Side-chain edits in a nanobody directed at the XRCC1 BRCT domain

The target was the BRCT domain of the rat DNA repair protein XRCC1.

Target sequence: ELPDFFQGKHFFLYGEFPGDERRKLIRYVTAFNGELEDYMSDRVQFVITAQEWDPNFEEALMENPSLAFVRPRWIYSCNEKQKLLPHQLYGV

Starting nanobody, numbered sequentially along the chain: QVQLVESGGGLVQAGGSLRLSCAASGNISNVLDAGWYRQTPGSQRELVATIPDISNSDAGNTNYVDSVKGRFTISGDNAKNTVYLQMSSLKPEDTAVYYCNLLDLFSPRGKPREYWGQGTQVTVSS

Backbone model:
Amino acid sequence: ELPDFFQGKHFFLYGEFPGDERRKLIRYVTAFNGELEDYMSDRVQFVITAQEWDPNFEEALMENPSLAFVRPRWIYSCNEKQKLLPHQLYGV
Amino acid sequence: QVQLVESGGGLVQAGGSLRLSCAASGNISNVLDAGWYRQTPGSQRELVATIPDISNSDAGNTNYVDSVKGRFTISGDNAKNTVYLQMSSLKPEDTAVYYCNLLDLFSPRGKPREYWGQGTQVTVSS
């Protein structure tokens, strides 16, 4: 049985991802019991993106200062270690 | 302010082709649902084609109204925040004003934000 360290956490995948990375992110978030949002809802806590900082991110932070903008590497590293790692080390 | 600029309309003979473009300007995100609609005088605006999230190749299928299937293709260029409608084998009944619709999935929190273009006339002569 897999760990559930993403339980209660809501993710939004922003923009384009190389190759099959989007599918991998979906698989890992879901496998560890995280939830993916189809649009930028009030529930989103983590915005995962392979793109550079976008001016729209500043507007989103003004609305919700606790949003985290994080690189896919965070999700991959959590999977590799089989535990929740601090997302702050993987920020955009 | 976000503005949508449609282009590519005009007069064409039946059997011809046109390519409509819809470019978004202003503060719009890179996560967009898009669609094309058309309207003739005295009728309601009709859905022509939709494409889910143009940044996500796995977001789902494009959809078309039956009367244009096999003749029209919707596509997007996420880097340019631009959506296209390639129209082939045009018929006089395709004559209408065509409107671009974009839904920004990363707009202010709580719900997506919808934008409409001003429309571009397509006229297909017999």
């Amino acid at each position: 049985e897999l760990p559930d360290f993403f339980q209660g956490k809501h993710f939004f995948l922003y923009g384009e991802f190389p190759g099959d990375e989007r599918r991998k992110l979906i698989r890992y978030v879901t496998a560890f019991n995280g939830e993916l949002e189809d649009y930028m809802s009030d529930r989103v806590q983590f915005v995962i993106t392979a793109q550079e900082w976008d001016p729209n991110f500043e507007e989103a932070l003004m609305e919700n200062p606790s949003l985290a903008f994080v690189r896919p590497r965070w999700i991959y590293s959590c999977n590799e270690k089989q535990k929740l790692l601090p997302h702050q080390l993987y920020g955009v | 302010q976000v503005q949508l600029v449609e282009s590519g309309g005009g007069l064409v003979q039946a059997g011809g082709s046109l390519r409509l473009s819809c470019a978004a300007s202003g503060n719009i995100s890179n996560v967009l649902d898009a669609g094309w609609y058309r309207q003739t005088p005295g009728s309601q605006r009709e859905l022509v084609a939709t494409i889910p999230d143009i940044s996500n190749s796995d977001a789902g299928n494009t959809n078309y109204v039956d009367s244009v299937k096999g003749r029209f293709t919707i596509s997007g260029d996420n880097a340019k925040n631009t959506v296209y409608l390639q129209m082939s084998s045009l018929k006089p009944e395709d004559t209408a004003v065509y409107y671009c619709n974009l839904l920004d999935l990363f707009s202010p929190r709580g719900k997506p934000r919808e934008y409409w273009g001003q429309g571009t006339q397509v006229t297909v002569s017999s």

All structures and outcomes below were computed, and they remain predictions that no measurement has verified.

Round 1. S29F replaced a CDR1 serine that rested against target Y14. In silico, the edit sharply lowered affinity relative to the starting design. The variant had no reliable docked arrangement, perhaps because a phenyl ring was too bulky for this spot.

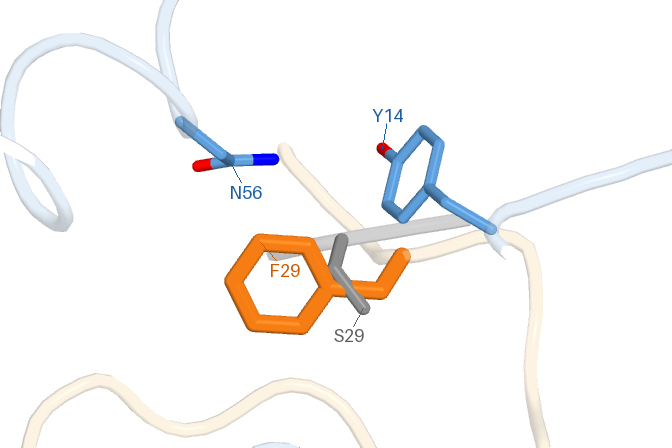
S29F beside target Y14 and N56, with the old side chain gray, the new one orange and target residues blue. Each close-up shows one of several predicted models, with close polar atoms joined by dashes; the text counts only contacts that most of the models share.

Round 2. L105T altered a CDR3 leucine that lay against target Y39 and formed a backbone-to-backbone hydrogen bond with target M40. The prediction was a large loss in affinity, with no dependable binding mode. Threonine, shorter and more polar, may have suited the aromatic neighbor poorly.

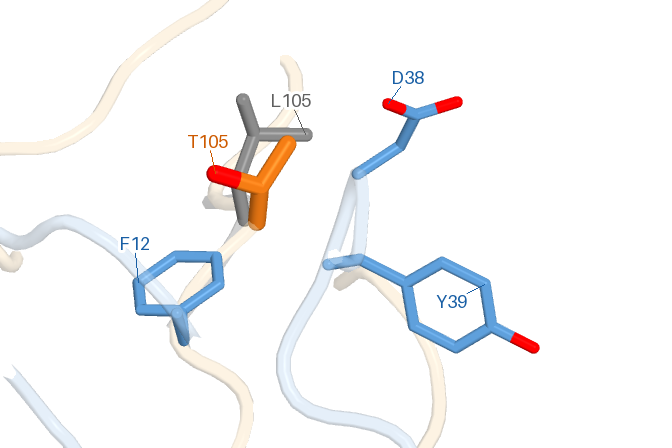
L105T with target F12, D38 and Y39.

Round 3. F106W+G110A changed two CDR3 positions. F106 sat among target F12, Y14, M40, V47, N56, F57, A60 and F69, while G110 only grazed target residues Y39 to D42. In the model, this form performed far worse than the current lead and could not be placed reliably. Tryptophan may have overfilled the largely hydrophobic pocket, although the two edits were not separated.

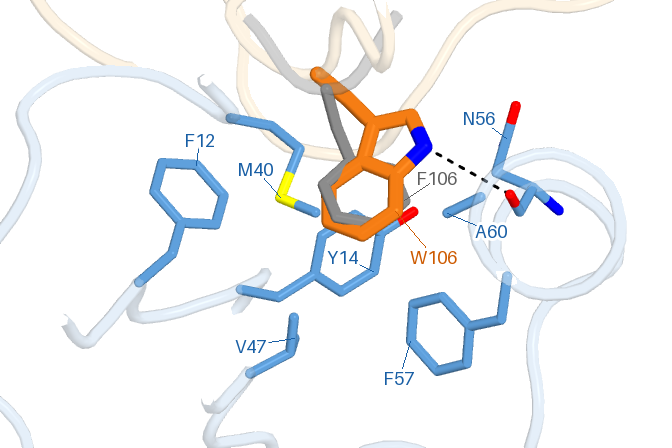
F106W amid target F12, Y14, M40, V47, N56, F57 and A60.

Round 4. F106L+R109G+G110D revisited both positions and also removed a CDR3 arginine that skimmed target D42 and E63. Given these edits, the binder was expected to bind much more weakly, and its placement became uncertain. Leucine may have underfilled the pocket, or the added negative charge may have been repelled by the acidic surface nearby.

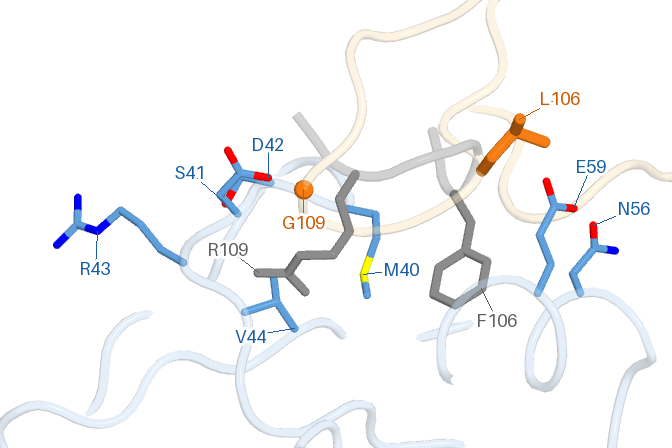
F106L+R109G laid onto the earlier design's pose, near target M40, S41, D42, N56 and E59.

Round 5. L105P put proline in place of the leucine adjoining target Y39 and M40. Predicted affinity fell steeply, and no credible complex emerged. Proline lacks an amide hydrogen and restricts the backbone, either of which could have disrupted the pairing with M40.

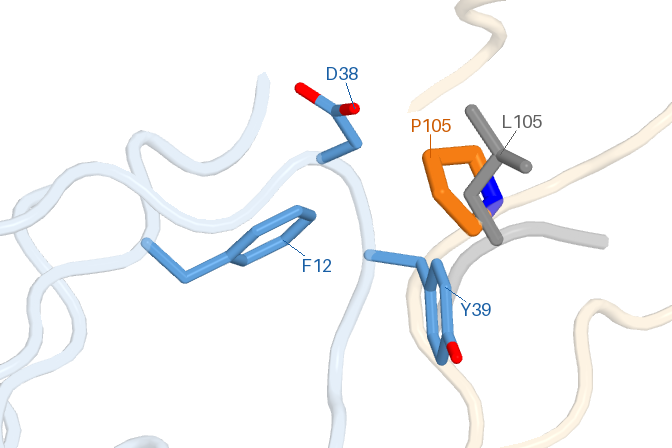
L105P with target F12, D38 and Y39.

Round 6. N30S shortened a CDR1 asparagine that contacted target Y14, bonded to it through the backbone and hydrogen-bonded to target Q51. In silico, affinity was essentially unaltered, and the edit was not retained. Serine preserved all three interactions, suggesting that another small polar side chain could do the same job.

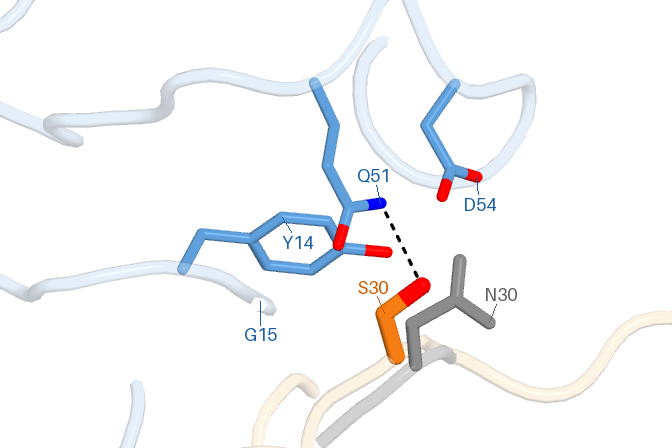
N30S with target Y14, G15, Q51 and D54.

Round 7. S55A removed the hydroxyl from a CDR2 serine touching target G15. The result read as a probable gain in affinity, and the variant became the current lead. A55 lay against target E16, binder N30 reached target G15, and binder N56 gained hydrogen bonds to the backbone of target G15 and F17. Binder D58 and N78 lost their packing against target R23 and E16, respectively. Alanine apparently let CDR2 settle more favorably against the target loop.

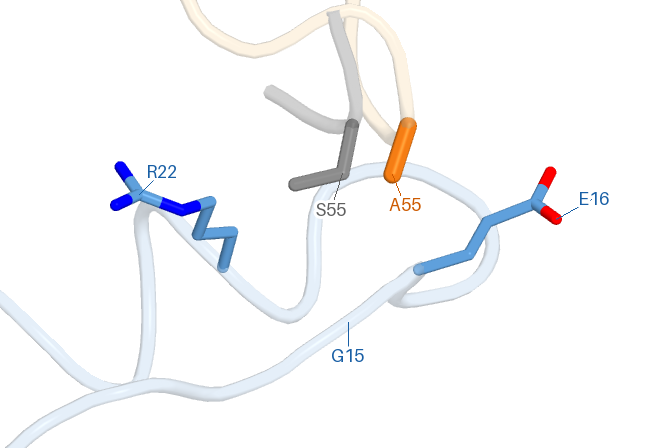
S55A with target G15, E16 and R22.

Round 8. L105T was tried again, now alongside A55, replacing the leucine next to target Y39 and M40. This form was predicted to perform worse than the current lead. Threonine kept both interactions, and binder R109 even gained a salt bridge to target E63, so the contacts did not explain the loss.

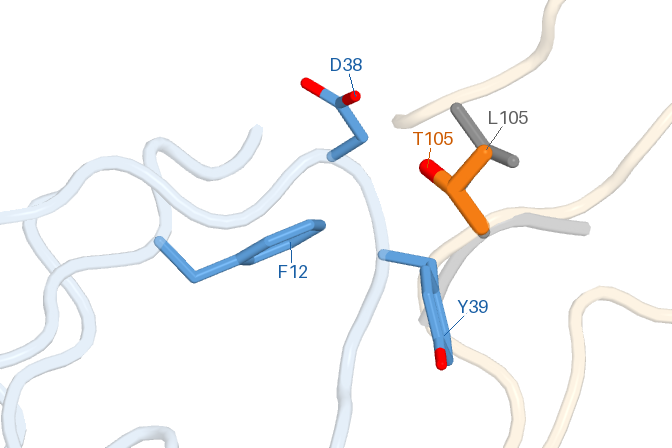
L105T beside target F12, D38 and Y39.

Round 9. L105I exchanged the same leucine, at target Y39 and M40, for its isomer. The binder would likely have bound the target far worse. Isoleucine retained both interactions and added a contact with target F12. Since it is as hydrophobic as leucine, the fault may have been shape: like threonine, it branches at the beta carbon, close to the paired backbone.

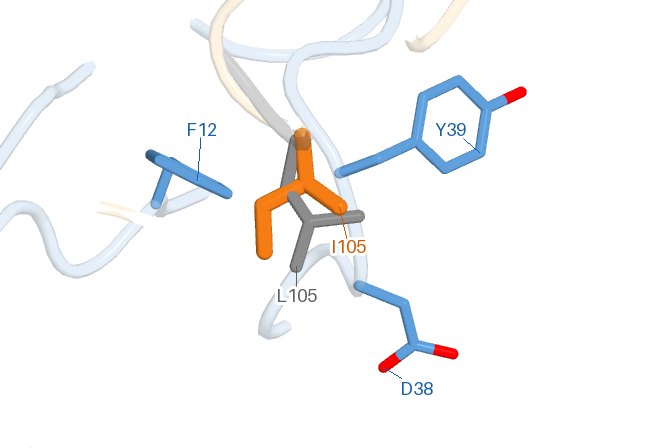
L105I with target F12, D38 and Y39.

Round 10. A55S+L105V restored serine at the position touching target E16 and put valine beside target Y39 and M40. Predicted affinity dropped heavily, with no trustworthy pose. The pair undid a favorable edit and introduced another beta-branched residue at 105, so both probably contributed.

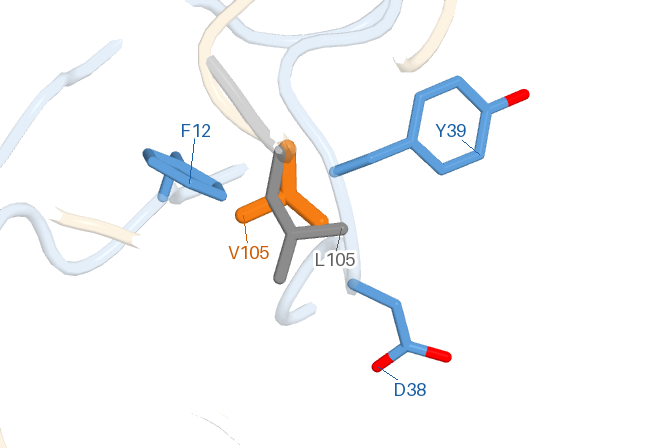
L105V with target F12, D38 and Y39.

Round 11. N30V replaced the asparagine that now contacted target Y14 and G15 and hydrogen-bonded to Y14 and Q51. In silico, affinity declined greatly. Valine kept only the packing against Y14. In CDR2, A55 lost target E16 and N56 lost its bonds to the target backbone. Unlike serine, valine could offer Q51 no side-chain hydrogen bond, and the disturbance seemed to spread to the adjacent loop.

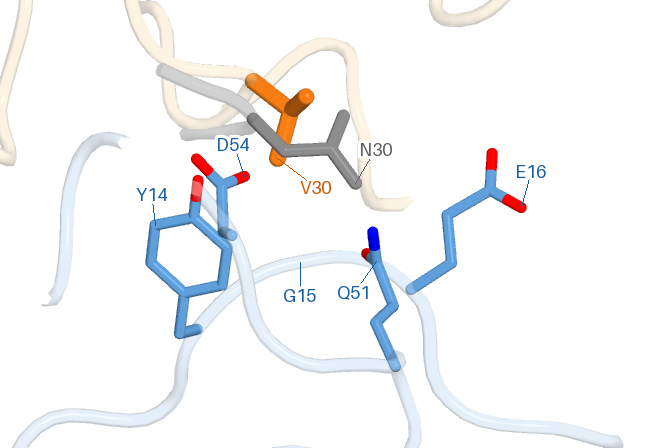
N30V with target Y14, G15, E16, Q51 and D54.

Round 12. F106I, made alone, replaced the ring enclosed by target F12, Y14, M40, V47, N56, F57 and A60. The forecast was a severe loss in affinity, and the binder found no convincing position. Hydrophobicity alone seemed insufficient for a pocket whose aromatic lining probably favored a flat ring of phenylalanine's size.

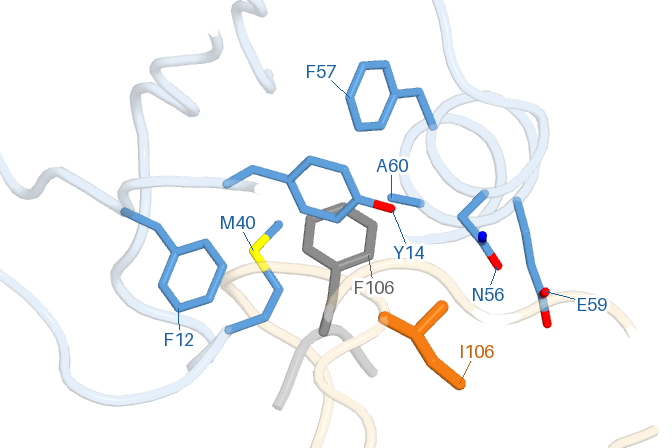
F106I laid onto the earlier design's pose, amid target F12, Y14, M40, N56, F57, E59 and A60.

Round 13. D58G+S107I+R109G changed three peripheral residues. D58 in CDR2 no longer had a consistent partner, while in CDR3 S107 brushed target M40 and R109 brushed target D42 and E63. This form was modelled to outperform the current lead and replaced it. G58 had no stable contact, I107 still only skimmed M40, and G109 lightly met M40 and D42. The contacts did not account for the gain; the glycines may have relaxed the loops, but no edit could be credited individually.

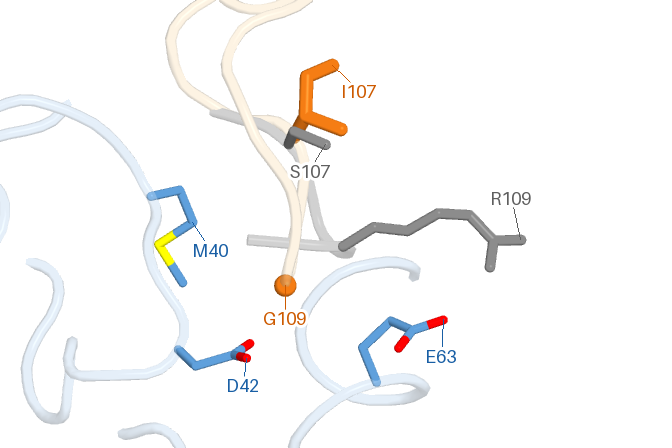
R109G+S107I with target M40, D42 and E63.

Round 14. G110Y placed a large aromatic residue where glycine had made only glancing contact with target Y39 and M40. With it, the binder was expected to bind far worse, and no reliable complex was obtained. This version of CDR3 may have been unable to accommodate the ring.

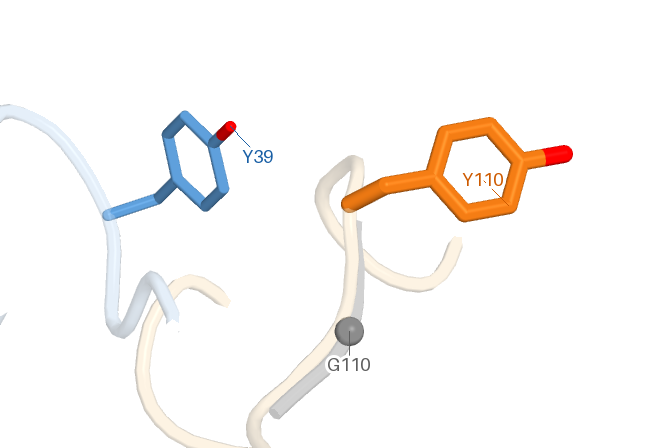
G110Y laid onto the earlier design's pose, near target Y39.

Round 15. N56E+G109E+K111G introduced two acids and removed a lysine. Binder N56 had bonded to the backbone of target G15 and F17 and leaned on target R22. G109 had skimmed target M40 and D42, and K111 target Y39. Predicted affinity went down sharply, and the pose was unresolved. Glutamate could not donate hydrogen bonds as asparagine could, and the added charge may have been unwelcome near target E16 and D42, though the causes were not separable.

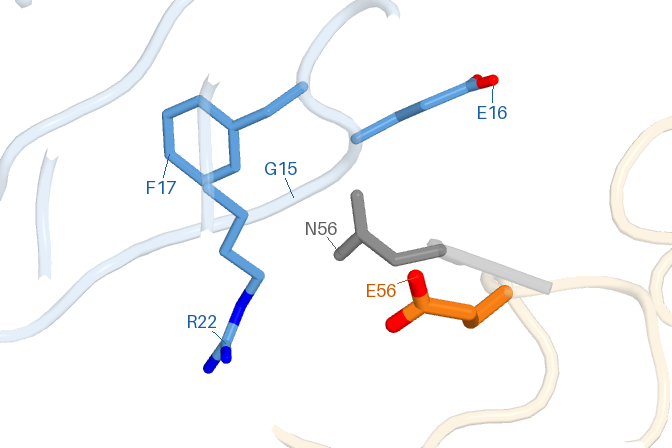
N56E laid onto the earlier design's pose, with target G15, E16, F17 and R22.

Round 16. I107S+G110Y returned serine to a position barely reaching target M40 and again replaced the glycine near target Y39 and M40. In silico, the pair raised affinity, and the variant became the current lead. S107 remained marginal, but Y110 lay against target S41 and D42 and hydrogen-bonded to the backbone of target E63. Binder G109 gained a backbone hydrogen bond to E63, while binder P108 lost contact with target A60. Only residue 107 distinguished this variant from that of round 14, so serine probably allowed a loop shape that brought the tyrosine onto this polar surface.

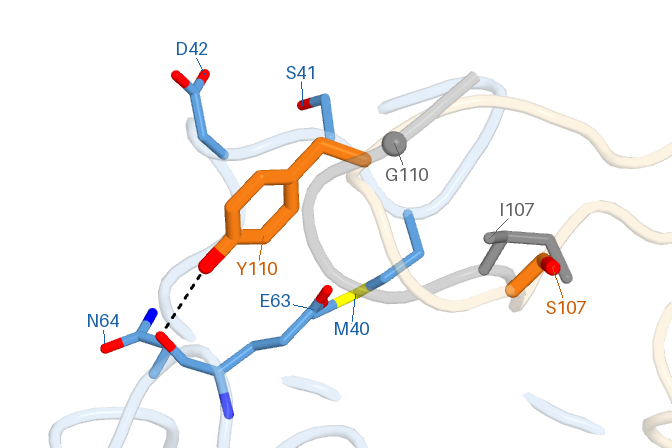
G110Y+I107S with target M40, S41, D42, E63 and N64.

Round 17. N30H+L105V+K111R altered the asparagine at target Y14, G15 and Q51, the leucine at target Y39 and M40, and a lysine that only grazed those last two. The computed verdict was a large loss in affinity. H30 kept its interactions with Y14 but lost G15, and it touched Q51 without hydrogen-bonding. V105 kept leucine's contacts and added target F12, R111 stayed peripheral, and binder I28 lost its backbone bond to target N56. The missing hydrogen bonds and the beta branch at 105 were both plausible causes.

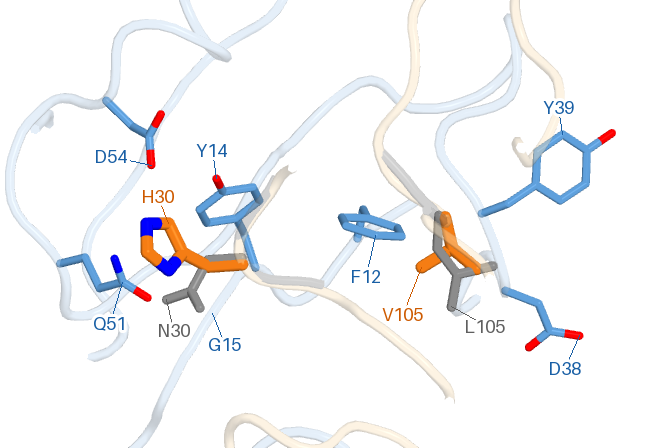
N30H+L105V with target F12, Y14, G15, D38, Y39, Q51 and D54.

The best design was that of round 16, which carried S55A+D58G+R109G+G110Y and was predicted to bind far better than the starting nanobody.

Final sequence: QVQLVESGGGLVQAGGSLRLSCAASGNISNVLDAGWYRQTPGSQRELVATIPDIANSGAGNTNYVDSVKGRFTISGDNAKNTVYLQMSSLKPEDTAVYYCNLLDLFSPGYKPREYWGQGTQVTVSS

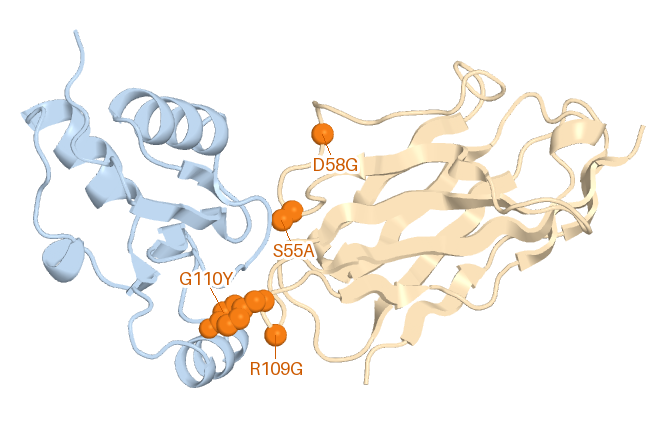
The final complex, with the target pale blue, the binder pale orange and side chains that differ from the start shown as orange spheres.

The predictions favored a binder anchored by phenylalanine at 106, in the target pocket around F12, Y14, M40 and F57, and by leucine at 105, against target Y39 and paired with the M40 backbone. Every variant altering either residue fared worse, including beta-branched replacements at 105 that added a contact. In CDR1, the models preferred serine to a bulky ring at 29, and asparagine or serine at 30 to hydrogen-bond with target Q51. In CDR2, they favored alanine at 55, with binder N56 bonding to the backbone of target G15 and F17. Glycines at 58 and 109 accompanied a gain, and tyrosine at 110 suited the surface at target S41, D42 and E63 with serine at 107, but not with isoleucine. New acidic residues at 56, 109 or 110 appeared only in combinations that fared poorly, which argued tentatively against adding negative charge near the target's own acids.